Reading side-chain substitutions in a nanobody designed against a PRC-barrel protein

The target is a PRC-barrel domain-containing protein from Gammaproteobacteria.

Target sequence: MQHNEKWRLQDLLGKAILNNRHQLLGHIVDVEIVPDDGRINFVELQIDDAKPARSVFVPWTQISVDIAGSKLTAPFGLRFLRSISQPRD

Starting nanobody, numbered sequentially along the chain: QVQLQESGGGLVQAGGSLRLSCAKSGRRAFIFELGWFRQAPGKEREFVAAINLLDETTNYADSVKGRFTILRDKGMNTAYLQMNSLEPEDTAVYYCAAEGLNGYGTPGWSFWGQGTQVTVSS

The two are predicted to dock like this:
């Protein structure tokens, strides 16, 4: 079962990113796109529900995509992401 | 973009102390380490100290071990370099720097401040 699935930006926003230990890292709330070729540079990952919420910009190349399972994973620990996070604008 | 701003440089006599501060602002970067570099006239820029943002482990150039201490304030995006027992050979422009991953996932010291002059007189 191999489908050539395409995602719209609205499909990407809100997606969870997990780590390799199946822990939830956060949800995508924004995407930085390079206009020259349309590639994704960073995603903004919201990591908590504080006011304002804290987030991290994660390079897309660090995110593994499992199209069949609609899963996104990244190789980071929760404490690490929290330690480099900043309040959202 | 991420911006770094140093402060605390100046003139000090040998044996004296200075504390440099580095404020980080901006959010569109993946940064995992903060550090200090320096460049004396006519010399290449050299590493001084770094602190890992995950576990706060530190690393120092041999020439400053035991004299310099790097710290960061977890509540604020601020790094400090405490410089004790300063010698004339420590005279340089000191740069705050941040090590991160770029958009392709490649690590590098990608963000730099403008530098602050430290001058140690005899």

Every structure and binding outcome here is a computational estimate, and none has been measured in the lab.

The first mutant is F32I, and it is predicted to bind more loosely than the starting design. F32, in the binder's CDR1, rests against target F80, whereas isoleucine finds no lasting contact. The binder also loses backbone hydrogen bonds from L53 to target S83 and from Y104 to target T61. A shorter, branched side chain probably cannot bridge the gap that the ring spans. The starting sequence remains the working design.

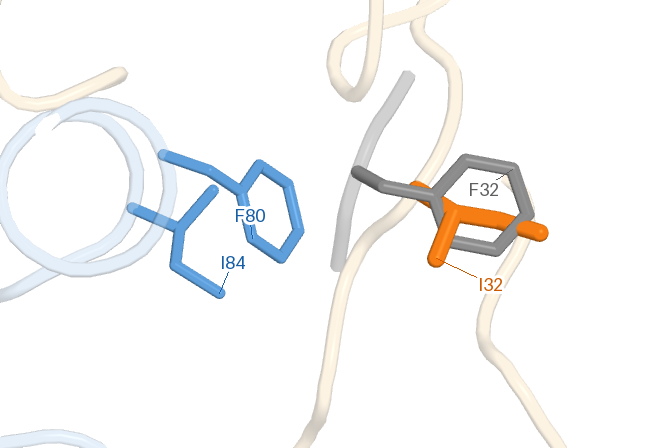
F32I near target F80 and I84, with the old side chain in gray, the new one in orange and target residues in blue. Throughout, dashed lines are the polar contacts of just the one model drawn; some don't hold up in repeat predictions, and the text doesn't count them.

As a variant of the working design, R28L/L54T is a weaker binder in the prediction. In CDR1, R28 forms a salt bridge with target E32 and lies against target F57; L28 trades both for a backbone hydrogen bond to target Q86. In CDR2, T54 still touches target F80, but binder F32 and L53 lose their hold on that helix. Losing the charge pair is a plausible cost, though either substitution could be responsible.

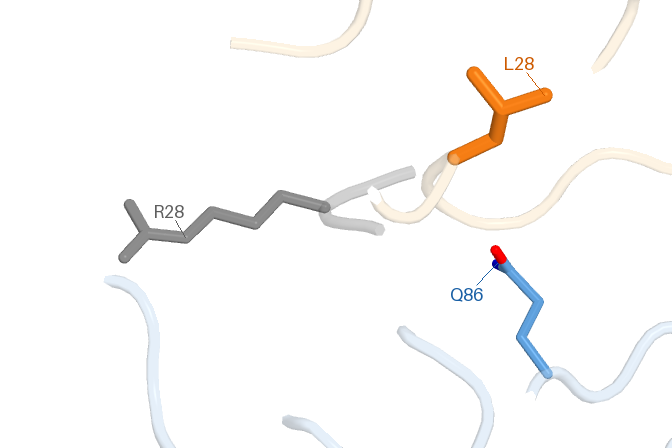
R28L beside target Q86, with the old binder laid onto the new pose.

Should the binder carry F30L/L101K, its predicted affinity falls sharply. F30 in CDR1 normally nestles among target P59, F76, F80 and I84, while L101 in CDR3 covers target P59 and Q62. The mutant has no reliable binding pose, so there are no new contacts to read. Shrinking the ring and putting a charge on a largely nonpolar patch could both hurt.

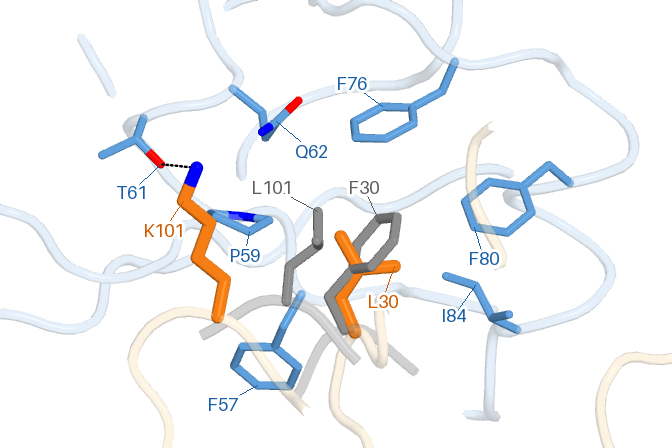
F30L/L101K with target F57, P59, T61, Q62, F76, F80 and I84.

Computed affinity following F30M/L101V turns out much lower. M30 reaches all the partners of the phenylalanine and adds target V58. V101 keeps target P59 but no longer reaches Q62, and binder Y104 and G105 lose their backbone hydrogen bonds to target T61. Touching the same residues evidently need not mean fitting as well: flexible methionine may be a poor stand-in for a flat ring, and valine may be too short.

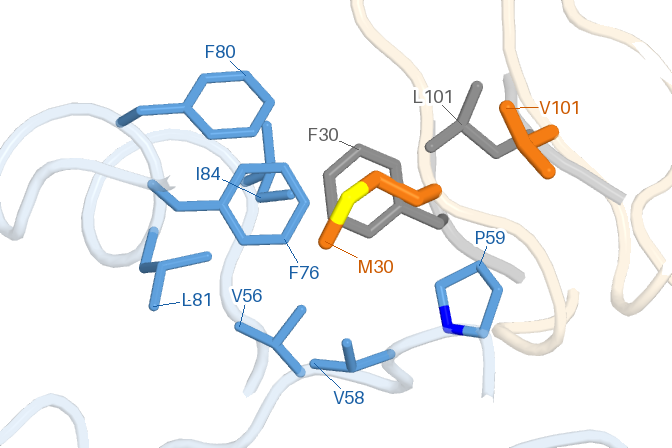
F30M/L101V with target V56, V58, P59, F76, F80, L81 and I84.

For R27F/L101A, the prediction is a large loss of affinity. R27 in CDR1 forms salt bridges with target E44 and D89, hydrogen-bonds to target S55 and the P87 backbone, and lies along target F57 and Q86. Phenylalanine can supply none of those polar bonds, and alanine removes most of the side chain at 101. No trustworthy pose emerges, and the blame cannot be divided between the two.

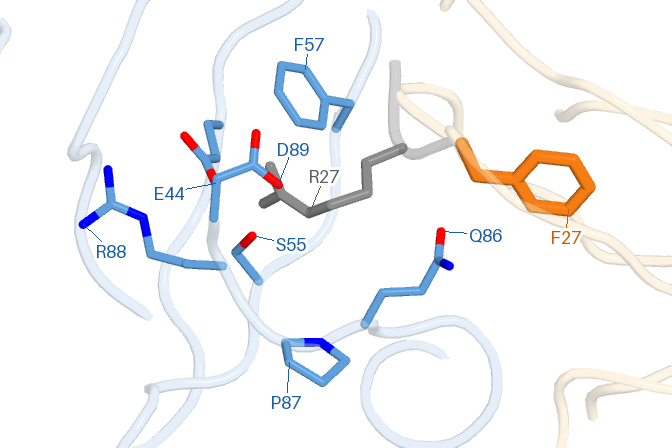
R27F laid onto the earlier design's pose, with target E44, S55, F57, Q86, P87, R88 and D89.

Next comes G26D/G103Y, which is expected to bind less tightly than the working design. Both glycines only graze the target. D26 in CDR1 makes no stable contact, while Y103 in CDR3 settles against target R39, N41 and T61 and adds a backbone hydrogen bond to T61. However, binder L101 comes off target P59 and Q62, and binder Y104 stops lying against R39. The new ring seems to gain its contacts at its neighbors' expense.

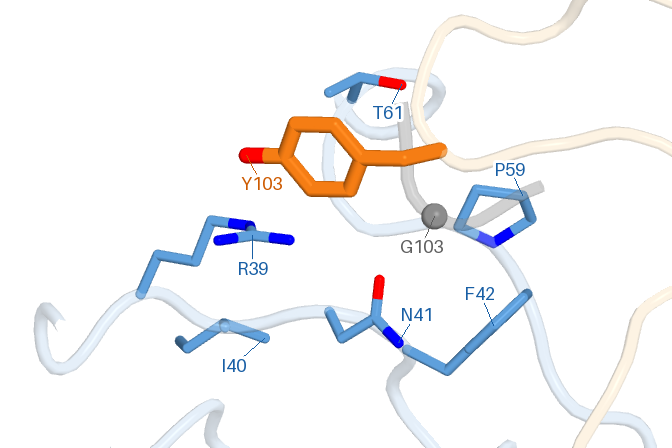
G103Y with target R39, I40, N41, F42, P59 and T61.

Compared with the working design, G26R/N102S is modelled as a weaker binder. R26 lies against target Q86 and forms a salt bridge with target D89, while S102 in CDR3 skims target F42 and P59 just as the asparagine does. Meanwhile binder R27 loses target E44, S55 and F57. The added arginine may pull the loop away from a better arrangement, so a new salt bridge is not automatically a gain.

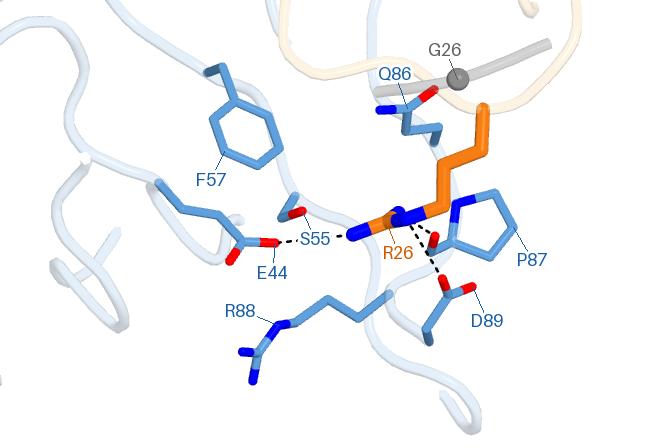
G26R with target E44, S55, F57, Q86, P87, R88 and D89.

With F30K/L54M in place, the binder's expected affinity drops steeply. Lysine replaces the ring that sits among target P59, F76, F80 and I84, and methionine replaces the leucine on target F80. The complex cannot be modelled with confidence. Burying a charge in that greasy pocket is the likelier problem, and this mutant says little about methionine at 54.

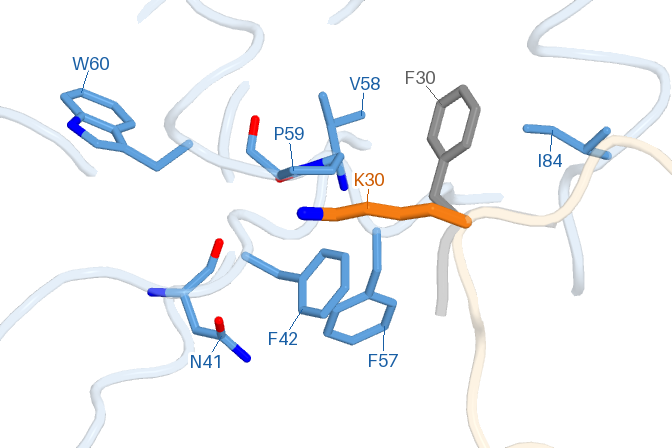
F30K laid onto the earlier design's pose, with target N41, F42, F57, V58, P59, W60 and I84.

After G26Y/L54F, predicted affinity comes out lower. Y26 brushes target Q86 no more than glycine does, and F54 touches target F80 just as leucine does. Neither ring finds a new partner, while binder F32 loses F80 and binder L53 loses its backbone hydrogen bond to target S83. The extra bulk appears to buy nothing here.

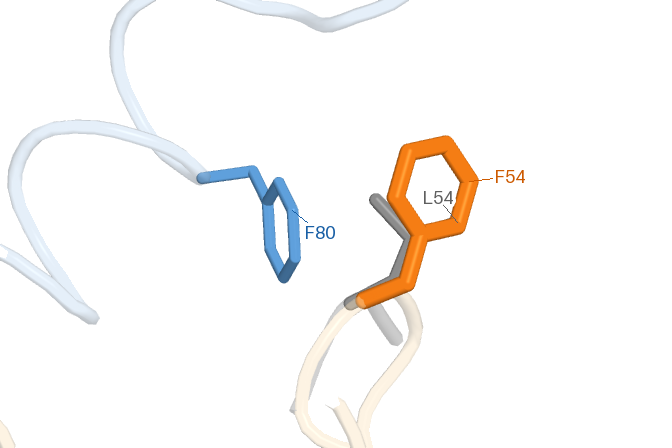
L54F beside target F80, with the old binder laid onto the new pose.

G26Q/R28L is classed as strongly affinity-reducing in the prediction. Q26 hydrogen-bonds to the backbone of target I84 and leans on target Q86. L28 keeps target F57 but cannot form the salt bridge to target E32, and binder R27 again lets go of target E44, S55 and F57. Both arginines thus lose their pairing with the target's strands, which the glutamine's contacts apparently cannot offset.

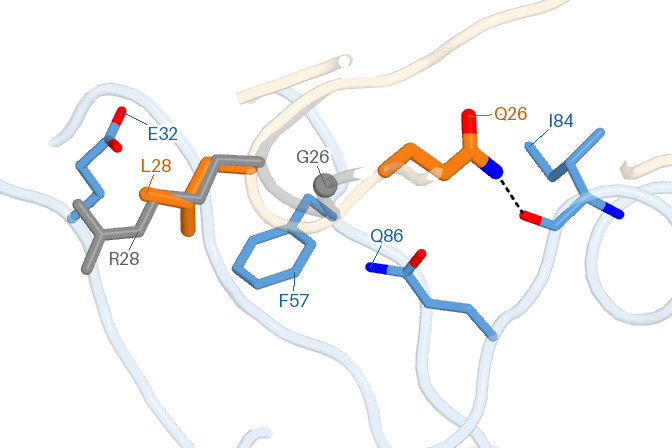
G26Q/R28L with target E32, F57, I84 and Q86.

The next mutant is L54M/L101I, and it is predicted to bind more tightly than the working design. M54 keeps target F80 and extends to target F76, while I101 holds target P59 and Q62 as leucine does. The gain comes even though binder F32 loses F80 and the backbone hydrogen bonds from binder L53 and Y104 disappear. Methionine's longer reach is an attractive explanation, but this pair alone cannot prove it. Both substitutions enter the working design.

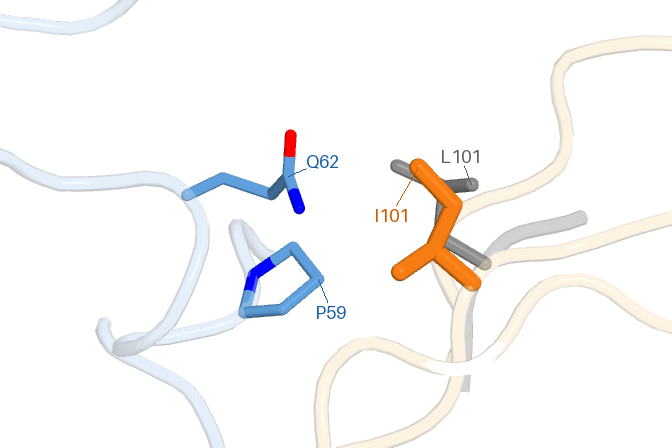
L101I with target P59 and Q62.

Added to the new working design, G100S makes a stronger binder in the model. Neither glycine nor serine at this CDR3 position keeps contact with the target, and the only addition is binder framework residue M76 touching target S83. Serine allows fewer backbone shapes than glycine and might steady the loop next to I101, but the contacts do not really explain the gain. G100S is carried forward.

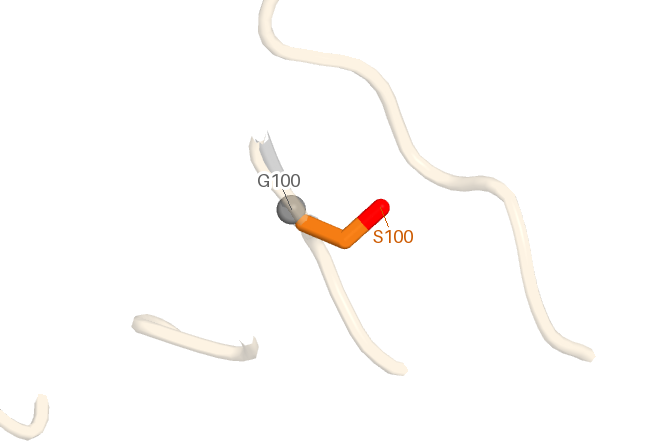
G100S, with no target residue close enough to be drawn.

If the binder also carries T106V, its predicted affinity holds about steady. This CDR3 position stays off the target with either residue, so exchanging a hydroxyl for a methyl has little to act on. The contact between binder M76 and target S83 disappears, suggesting that it matters little. The working design keeps T106.

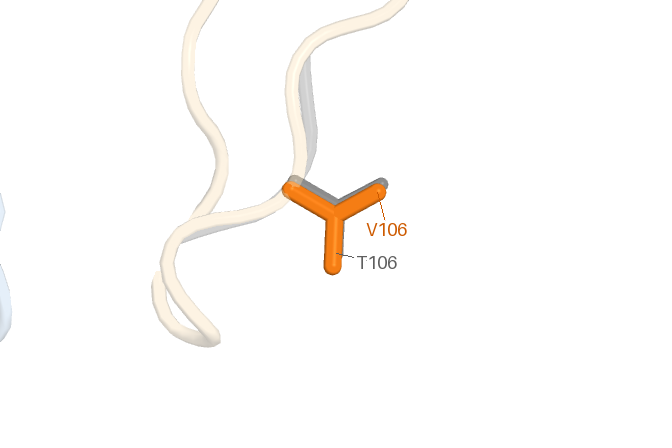
T106V, with no target residue near enough to be shown.

Modelled affinity following F30S/M54A is far lower. Serine removes the ring from the pocket of target P59, F76, F80 and I84, and alanine removes the chain that spans target F76 and F80. No dependable pose remains. Both substitutions strip material from the same hydrophobic patch, probably leaving too little to seat the binder.

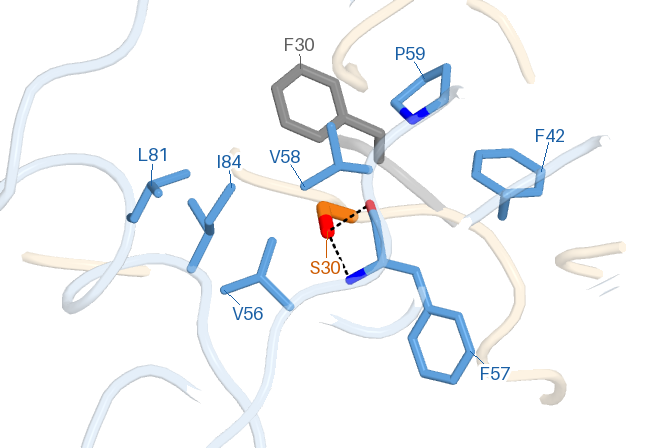
F30S with target F42, V56, F57, V58, P59, L81 and I84.

For F30H on its own, the computed verdict is a large loss of affinity. Histidine keeps a flat ring, but a smaller and more polar one, and the binder no longer finds a convincing pose. With nothing else changed, this pins the loss on position 30. Together with the leucine, methionine, lysine and serine mutants, it suggests that the pocket needs a side chain that is large, flat and nonpolar all at once.

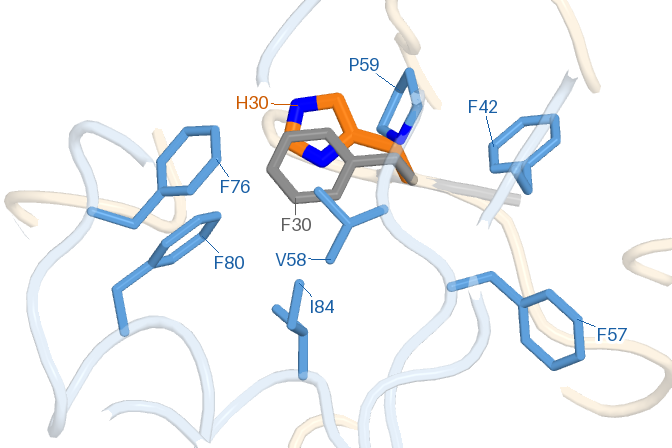
F30H laid onto the earlier design's pose, with target F42, F57, V58, P59, F76, F80 and I84.

Now L53I is evaluated, and the result is a much looser predicted binder than the working design. L53 in CDR2 rests on target F80; I53 touches both F80 and target I84, while binder M76 loses target S83. These contacts do not account for so large a drop. Branching next to the backbone might strain the loop or alter how it meets the target helix.

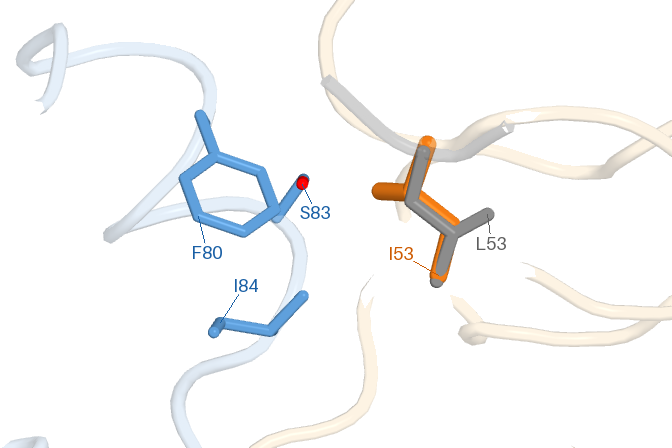
L53I with target F80, S83 and I84.

As a variant of the working design, E99K/P107I is expected to be a stronger binder. Neither CDR3 position holds a contact with the target before or after. In the binder framework, K24 regains a hydrogen bond to target Q86, and M76 leaves target S83. Reversing a charge and freeing the backbone from proline could affect long-range electrostatics or loop shape, but the contacts give no clear reason, and neither substitution can be credited alone. Both join the working design.

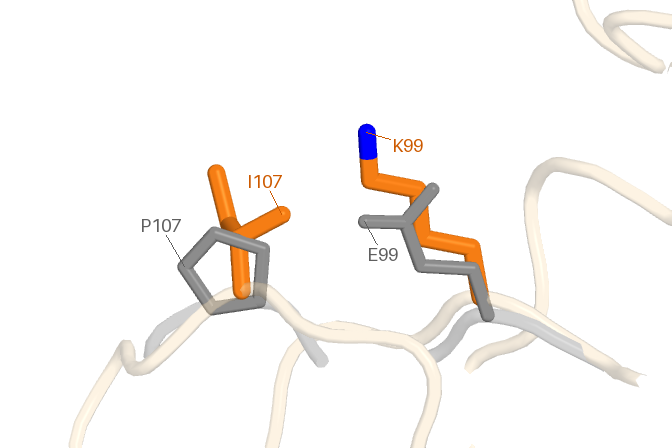
E99K/P107I, with no target residue close enough to be drawn.

Should the binder revert with M54L, its predicted affinity falls. Leucine still touches target F80 but no longer reaches target F76, and no other contact changes. This isolates position 54 and supports the idea that a long, unbranched side chain helps by covering both target rings, which threonine and phenylalanine also fail to do. M54 stays.

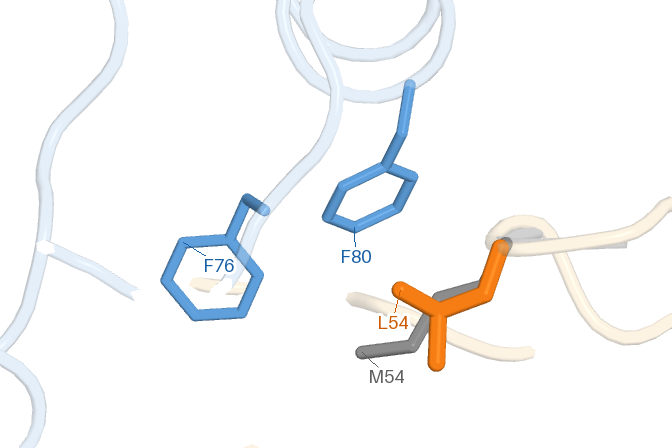
M54L with target F76 and F80.

Affinity following L53N/I101L is computed to be much lower. In the current working design, L53 lies against target F80 and I84; polar N53 keeps only I84, and neighboring binder M54 slips off target F76. L101 touches target P59 and Q62 just as isoleucine does. The contacts point toward position 53, though the reversion at 101 may contribute, and neither substitution is kept.

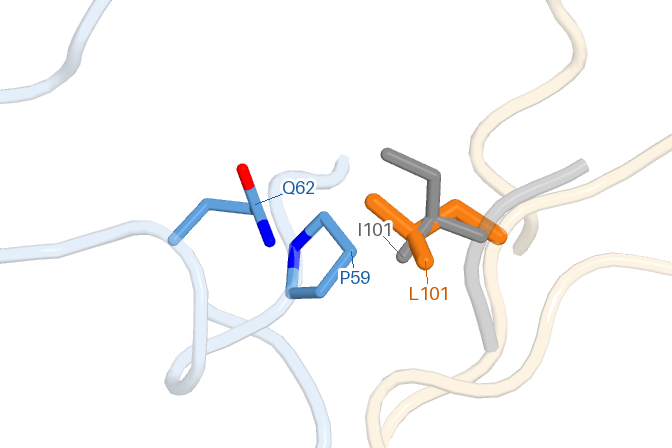
I101L with target P59 and Q62.

The best design overall carries L54M/E99K/G100S/L101I/P107I. It is predicted to bind far better than the starting nanobody, with a confidently modelled interface.

Final sequence: QVQLQESGGGLVQAGGSLRLSCAKSGRRAFIFELGWFRQAPGKEREFVAAINLMDETTNYADSVKGRFTILRDKGMNTAYLQMNSLEPEDTAVYYCAAKSINGYGTIGWSFWGQGTQVTVSS

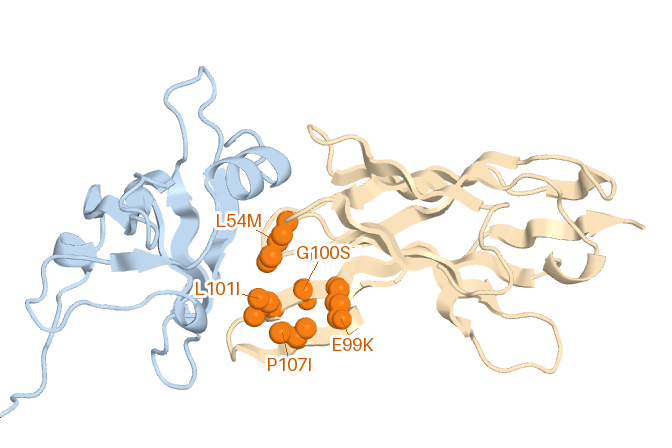
The whole final complex, with the target in pale blue, the binder in pale orange and the side chains that differ from the start as orange spheres.

The predictions favor a binder that fills the hydrophobic patch formed by target P59, F76, F80 and I84 with closely fitting side chains. That means phenylalanine at binder position 30, phenylalanine at 32 and leucine at 53 against target F80, and methionine at 54 reaching to target F76. At binder position 101, a medium-sized aliphatic residue covers target P59 and Q62; the best design uses isoleucine, though its advantage over leucine is never isolated.

Around that patch, the models favor arginines at binder positions 27 and 28, paired with target E44 and E32 and lying on target F57. Binder K24 hydrogen-bonds to target Q86, while binder G103 and Y104 hydrogen-bond to target R39. CDR3 positions off the interface also count, with S100 and the K99/I107 pair improving predicted binding for reasons that remain unclear.

The predictions argue against smaller, polar or charged residues in the hydrophobic patch, isoleucine at binder position 32 or 53, and giving up either arginine. Mutants that enlarge binder G26 or G103 also fare worse, although each carries a second substitution. On this target, a new contact is worth little in the models if it displaces the ones already there.